Scientist: The target is bacterial holo-[acyl-carrier-protein] synthase.

Target sequence: MGESSNIRVGIDLVRISAIAESLASFGDRFLHRVFTEAEVTYCMSAPMLVSSRLAVRFAAKEATRKALRLDGVGWRDIEVVRQPDGACDIELHGATMAKCGAGRLALSMSHEGDHATAVVIADRNRQ

Starting binder: SKNYWPAIQAIIGGLPEDQSEEEILEQIEDIKKILKDPNISEEDRKTAEEALKILEKKLEELQ

Predicted complex (target, then binder):
Amino acid sequence: MGESSNIRVGIDLVRISAIAESLASFGDRFLHRVFTEAEVTYCMSAPMLVSSRLAVRFAAKEATRKALRLDGVGWRDIEVVRQPDGACDIELHGATMAKCGAGRLALSMSHEGDHATAVVIADRNRQ
Amino acid sequence: SKNYWPAIQAIIGGLPEDQSEEEILEQIEDIKKILKDPNISEEDRKTAEEALKILEKKLEELQ
Repeated sequence: MGESSNIRVGIDLVRISAIAESLASFGDRFLHRVFTEAEVTYCMSAPMLVSSRLAVRFAAKEATRKALRLDGVGWRDIEVVRQPDGACDIELHGATMAKCGAGRLALSMSHEGDHATAVVIADRNRQ
Repeated sequence: SKNYWPAIQAIIGGLPEDQSEEEILEQIEDIKKILKDPNISEEDRKTAEEALKILEKKLEELQ
């Protein structure tokens, strides 16, 4: 038998209004606890979309932690990166990168009404 | 009523091992602010109280 795949899935659902309330209450402290500078720059670039953009990224980071079974990992070590075609991917940094190795991650995000969601699939195939 | 879950999780969901005393004190200040809101939900209050215990323990370990 060949090597087997180890597939993991994480999902998270976040209320956009809860993100907006956290931002209103704690401002930059909330932003920089959770989001990288690149993420903040992108999310803030369209004022009417700030809360939804932050919410899907919050959900994506949570979904990633669930998929990789990470406890207490740094929020900014899990980054949502936009590709030139507009697709979004997960990039791991710092201690989280060292802990997880060179796995493959797939991300999908969506929002509707007051809800933002993200799904992350982790494929831990060896290379 | 306000939903504090993301703010609480931002504090306790990613606690790095090498936090400074100043960072922990700032986090304690924010959790205490949340706990003073009379409109806090029972679930958020319980989570914030647990977060405060964790932060106070971490602060004690640094001092």

Every structure and outcome here comes from a computer prediction, not a measurement.

What happens with N3Q and D30N in the binder?

Colleague: That variant comes out far behind in the prediction, with no reliable pose. Originally, binder Asn3 touches target Ala18 and makes a backbone hydrogen bond with Glu21, while binder Asp30 forms salt bridges with target Arg29 and Arg33. Losing that negative charge may be costly, but the two mutations can't be separated here.

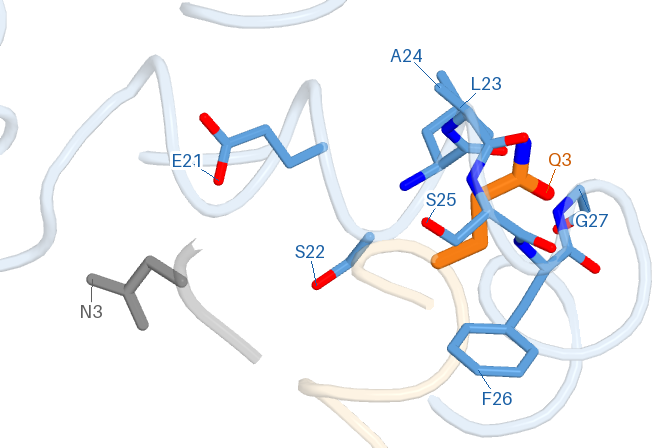
N3Q laid onto the earlier pose near target Glu21 and Ser22, with the old side chain gray, the new one orange and target residues blue. These views use one predicted model apiece and draw its polar contacts as dashes; the text goes by what most predictions agree on, which may be fewer bonds.

Scientist: And D30W alone?

Colleague: It is expected to be a much weaker binder, and it cannot be placed with confidence. Binder Asp30, on the second helix, rests against target Phe26 as well as pairing with the arginines. Tryptophan removes the charge and adds bulk, and either could hurt.

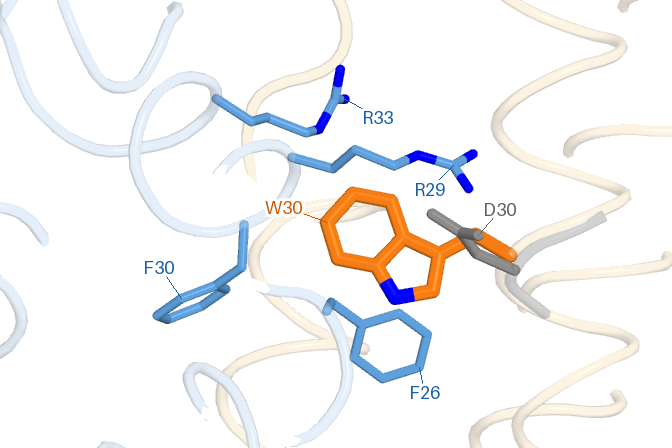
D30W beside target Phe26, Arg29, Phe30 and Arg33.

Scientist: What about K2Y, G14A and E26M?

Colleague: They come out behind in the prediction. Binder Tyr2 packs against target Glu21, which lysine only grazed, and binder Met26 keeps the contact with target Arg29, without glutamate's complementary charge. Binder Ala14 brushes only target Trp75, where glycine brushed several residues, and binder Gly13 loses its backbone hydrogen bond to target Arg65. No single cause stands out.

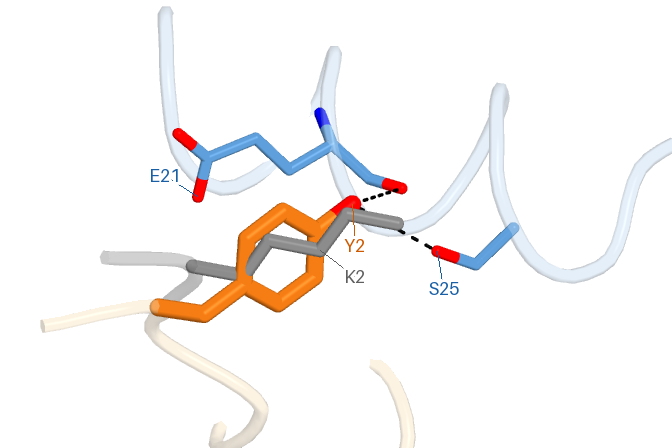
K2Y near target Glu21 and Ser25.

Scientist: How do A10G and I11K fare?

Colleague: The prediction puts them far behind, without a dependable pose. On the binder's first helix, Ala10 touches target Phe30 and has a backbone hydrogen bond with Trp75, while binder Ile11 lies against target Arg33. Glycine may loosen the helix, and lysine may repel that arginine.

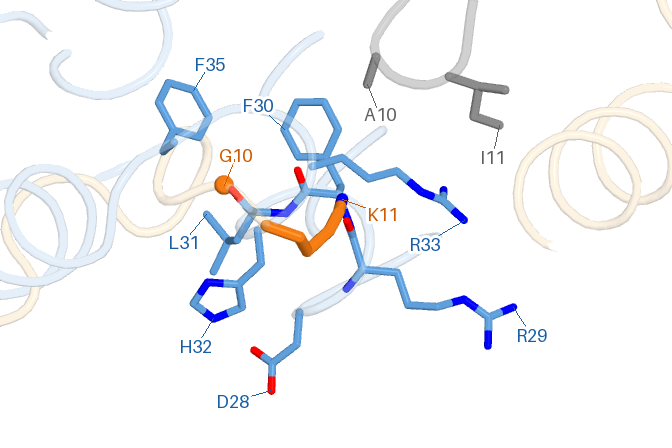
A10G and I11K laid onto the earlier pose near target Phe30 and Arg33.

Scientist: Suppose A10G comes with D30A.

Colleague: This too is expected to be a much weaker binder, with no convincing placement. It removes both the binder methyl group facing target Phe30 and the carboxylate facing target Arg29 and Arg33, so I can't apportion the loss.

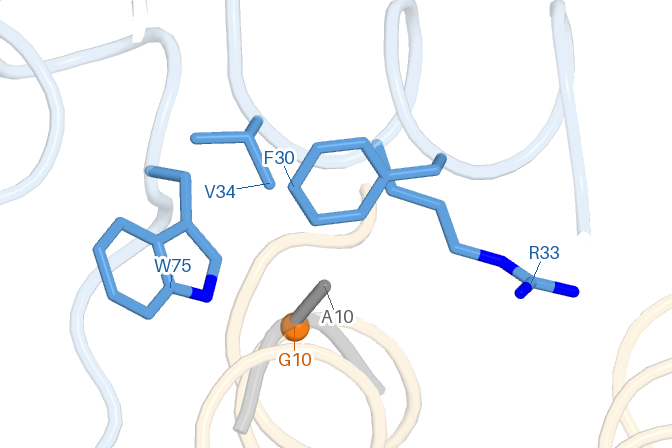
A10G laid onto the earlier pose near target Phe30, Val34 and Trp75.

Scientist: What does K2R do?

Colleague: It comes out about level in the prediction, so the starting design remains the incumbent. In the binder's opening loop, arginine just skims target Glu21 and Ser25, as lysine does, and keeps the same charge.

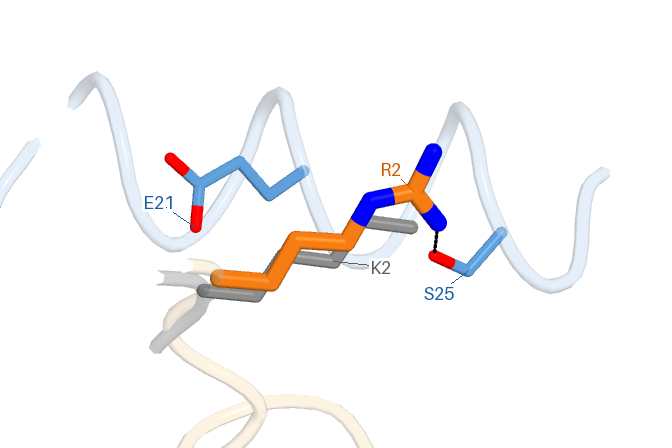
K2R near target Glu21 and Ser25.

Scientist: And N3K?

Colleague: It is expected to bind about as well, and isn't kept. Binder Lys3 packs against target Glu21, replacing asparagine's hydrogen bond there and its contact with target Ala18. Binder Tyr4 and Trp5 also let go of target Phe26 and Phe58, respectively, so these contacts seem negotiable.

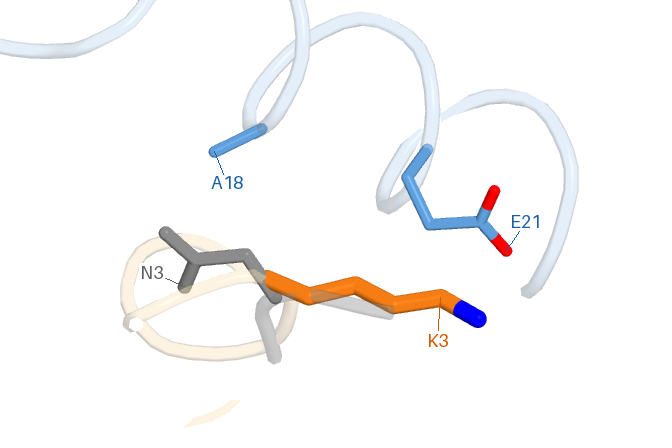
N3K beside target Ala18 and Glu21.

Scientist: What about W5G with P6Y?

Colleague: The pair is expected to make a weaker binder. Binder Gly5 lacks tryptophan's contact with target Phe58. Binder Pro6 nestles among target Ala18, Ile19, Phe30 and Phe58; tyrosine loses Phe30 but reaches Val14 and Arg15, hydrogen bonding to the latter's backbone. Binder Gln9 trades its bond with target Trp75 for one with Glu62 and packing against Phe58. These gains may not offset poorer fit or a more flexible helix.

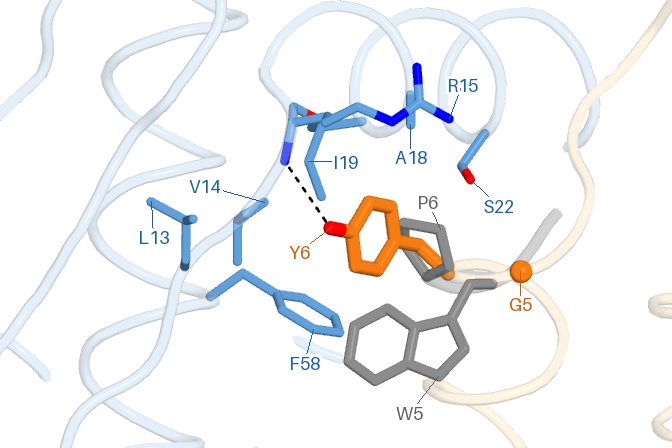
P6Y and W5G near target Val14, Arg15, Ala18, Ile19 and Phe58.

Scientist: How about A7G and E26K?

Colleague: They land far behind in the prediction, with no trustworthy pose. Binder Ala7 sits against target Phe26 and has a backbone hydrogen bond with Ser22. Glycine removes its methyl group, while binder Lys26 would bring positive charge toward target Arg29. Either could be responsible.

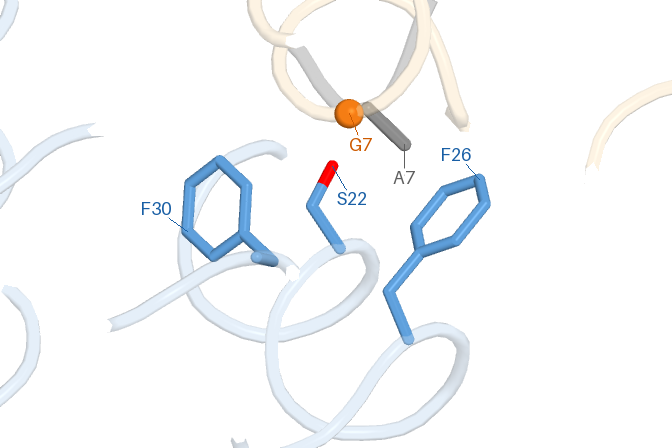
A7G near target Ser22, Phe26 and Phe30.

Scientist: And A7I by itself?

Colleague: It is expected to be a much weaker binder, again without a reliable placement. The binder's helix runs close to target Ser22 and Phe26 here, so I infer that a larger, branched side chain fits poorly.

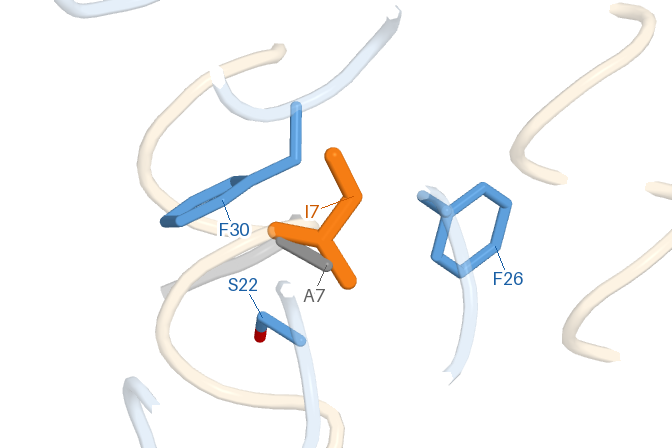
A7I beside target Ser22, Phe26 and Phe30.

Scientist: What does E17F do?

Colleague: It comes out ahead in the prediction and becomes the incumbent. Glu17, in the loop between the binder's helices, has no lasting target contact. Phenylalanine lies across target Gly72, Val73 and Gly74, and binder Pro16 now reaches Gly72 too. Glycines leave backbone exposed for a flat ring to cover, which plausibly outweighs losing the bond from binder Gly13 to target Arg65.

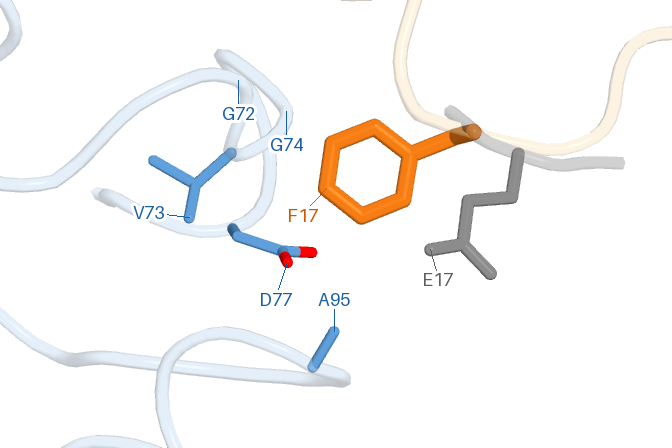
E17F near target Gly72, Val73 and Gly74.

Scientist: On that incumbent, what about N3K, I11Q and G13F?

Colleague: They come out far behind in the prediction, with the pose uncertain. N3K was neutral earlier, so suspicion falls on the others. Binder Gln11 puts a polar group where isoleucine meets target Arg33, and binder Phe13 adds bulk where glycine skims the target from Gly72 to Trp75.

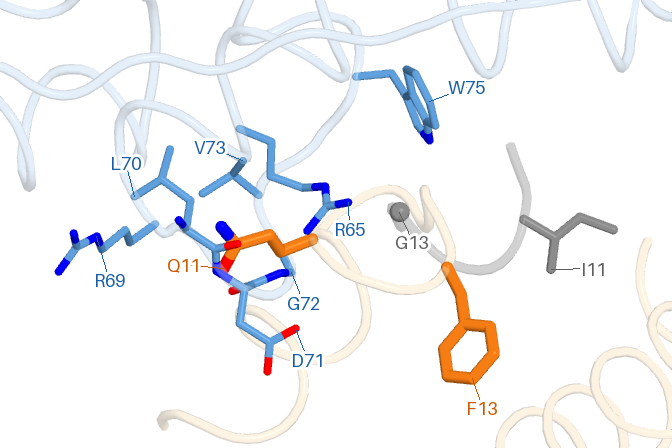
I11Q and G13F laid onto the earlier pose near target Arg65, Gly72, Val73 and Trp75.

Scientist: And A7I with A10V?

Colleague: That is expected to be a much weaker binder. Binder Ile7 touches target Phe26 and Phe30 but loses the bond with Ser22. Binder Val10 reaches target Val34 and Phe58, giving up Phe30 and the bond with Trp75. Binder Gln9 swaps target Trp75 for Phe58 and Glu62, and binder Ile11 leaves target Arg33. The added bulk may displace the helix, though A7I already does badly alone.

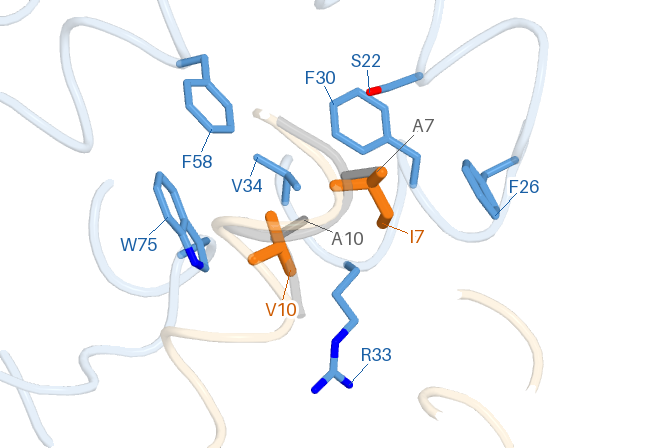
A10V and A7I among target Ser22, Phe26, Phe30, Val34, Phe58 and Trp75.

Scientist: What about G14L and E26N?

Colleague: This variant is expected to be a stronger binder, and both mutations join E17F in the incumbent. Binder Leu14 packs against target Arg33 and Trp75, where glycine had no stable contact. Binder Asn26 stays against target Arg29 and adds a hydrogen bond, so that position apparently needs no charge. Either mutation could supply the gain.

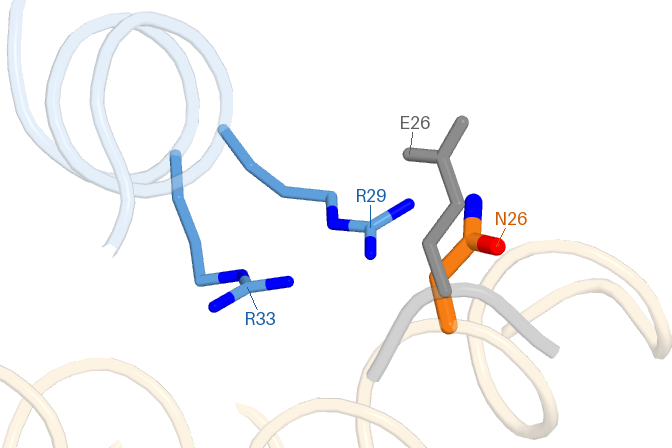
E26N beside target Arg29 and Arg33.

Scientist: How do P6I and A10I compare?

Colleague: They fall far behind in the prediction. Binder Ile6 keeps target Ala18 and Phe58 but loses proline's contacts with Ile19 and Phe30. Binder Ile10 also leaves target Phe30, meeting Arg33, Val34, Phe58 and Trp75 instead. Binder Asn3 and Ile11 lose packing, and binder Asn26 its hydrogen bond, suggesting that the helix seats less well.

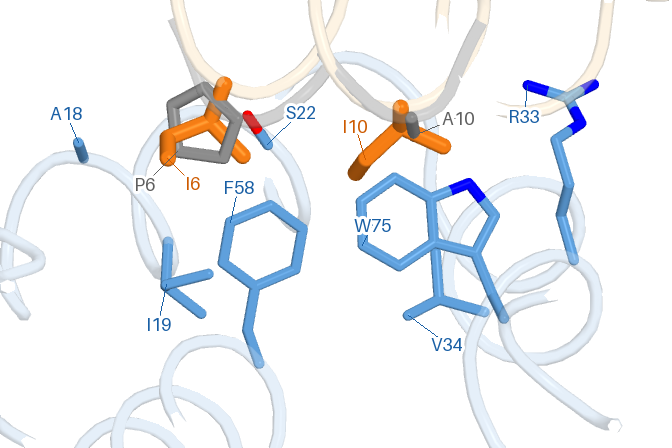
P6I and A10I among target Ala18, Ile19, Arg33, Val34, Phe58 and Trp75.

Scientist: And A7I, A10F and E29D?

Colleague: The expectation is a much weaker binder, with no credible pose. Both small binder alanines, facing target Phe26 and Phe30, become bulky, and binder Glu29, which forms a salt bridge with target Arg29, is shortened. A7I could account for this, leaving the others' effects unknown.

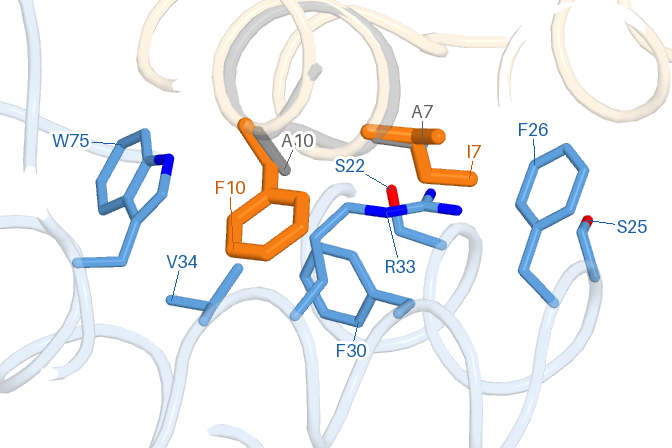
A10F and A7I laid onto the earlier pose near target Ser22, Phe26, Phe30 and Trp75.

Scientist: What happens with Q9E and I34L?

Colleague: They come out far behind in the prediction, and the binder sits differently. Binder Gln9 lightly touches target Phe58, Glu62 and Trp75, whereas Glu9 pairs with target Arg33. Binder Leu34 loses isoleucine's contact with target Phe26. Repulsion from target Glu62 might encourage the move, but neither mutation is isolated.

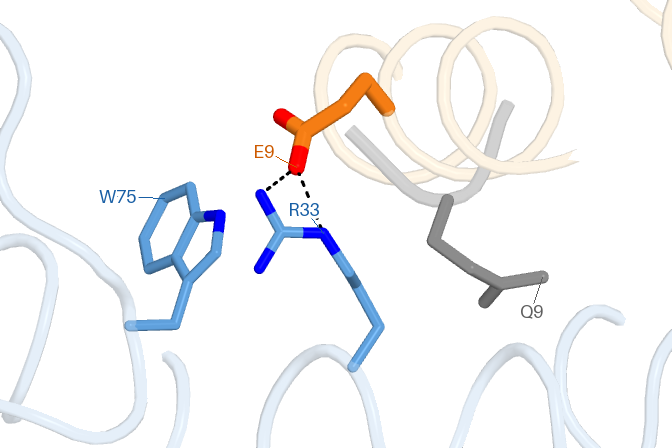
Q9E near target Arg33 and Trp75, with the old binder laid onto the new pose.

Scientist: What about K2M, Q9R and P16K?

Colleague: The trio comes out ahead in the prediction and joins the incumbent. Binder Arg9 turns glutamine's light contacts into packing against target Phe58 and Trp75 and a salt bridge with Glu62, despite the like charge of nearby target Arg65. Binder Met2 settles against target Glu21, and binder Lys16 adds target Asp71 to proline's contact with Gly72. Charge complementarity is a plausible reason, though the three share the credit.

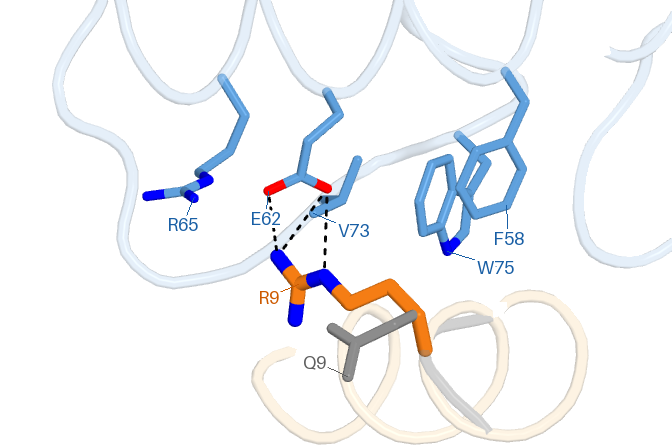
Q9R beside target Phe58, Glu62, Arg65 and Trp75.

Scientist: And D30N alone on that incumbent?

Colleague: It is expected to be a much weaker binder, lacking a reliable pose, and isn't kept. Asparagine is about the size of aspartate but neutral, so the binder's salt bridges to target Arg29 and Arg33 look essential. That fits every variant changing this position.

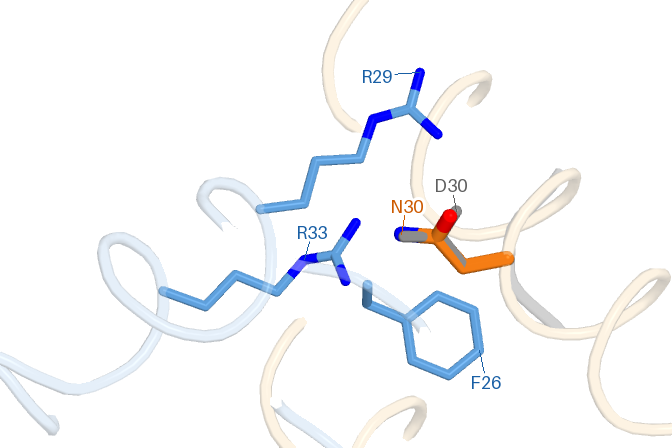
D30N laid onto the earlier pose near target Phe26, Arg29 and Arg33.

Scientist: Which design is best overall?

Colleague: The one carrying K2M, Q9R, G14L, P16K, E17F and E26N. It comes out far ahead of the start in the prediction, with a confidently modelled interface.

Final binder: SMNYWPAIRAIIGLLKFDQSEEEILNQIEDIKKILKDPNISEEDRKTAEEALKILEKKLEELQ

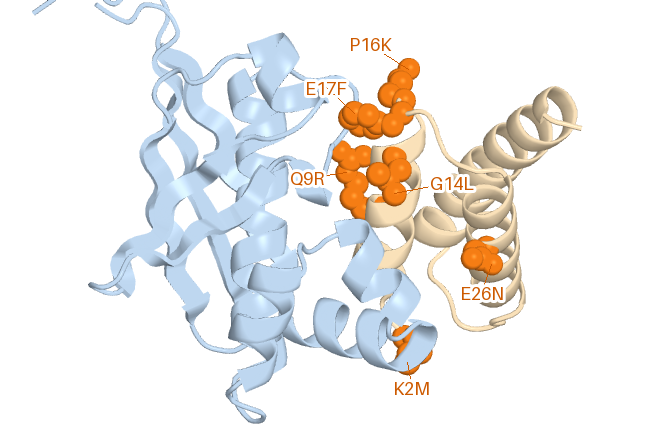
The final complex, with the target pale blue, the binder pale orange and side chains that differ from the start as orange spheres.

Scientist: So what does this target want from a binder?

Colleague: The predictions favor a negative charge at binder position 30, facing target Arg29 and Arg33. In the final model, binder Glu23 and Glu29 also pair with those arginines, Asn26 hydrogen bonds to one, and binder Tyr4, Lys33 and Ile34 surround target Phe26.

Along the binder's first helix, they favor compact Pro6, Ala7 and Ala10 against the hydrophobic patch around target Phe26, Phe30 and Phe58, with binder Ile11 and Gly13 retained. Of these, only position 7 is changed alone.

Larger groups fit at the edge. The clearest gain is an aromatic ring at binder position 17, over the target's Gly72 to Gly74 loop. Binder Leu14 against target Trp75, and binder Arg9 and Lys16 near target Glu62 and Asp71, are favored within combinations.

The predictions argue against neutralizing binder Asp30 or enlarging Ala7 and, less certainly, against resizing Ala10, replacing Pro6, or facing target charges with like charges.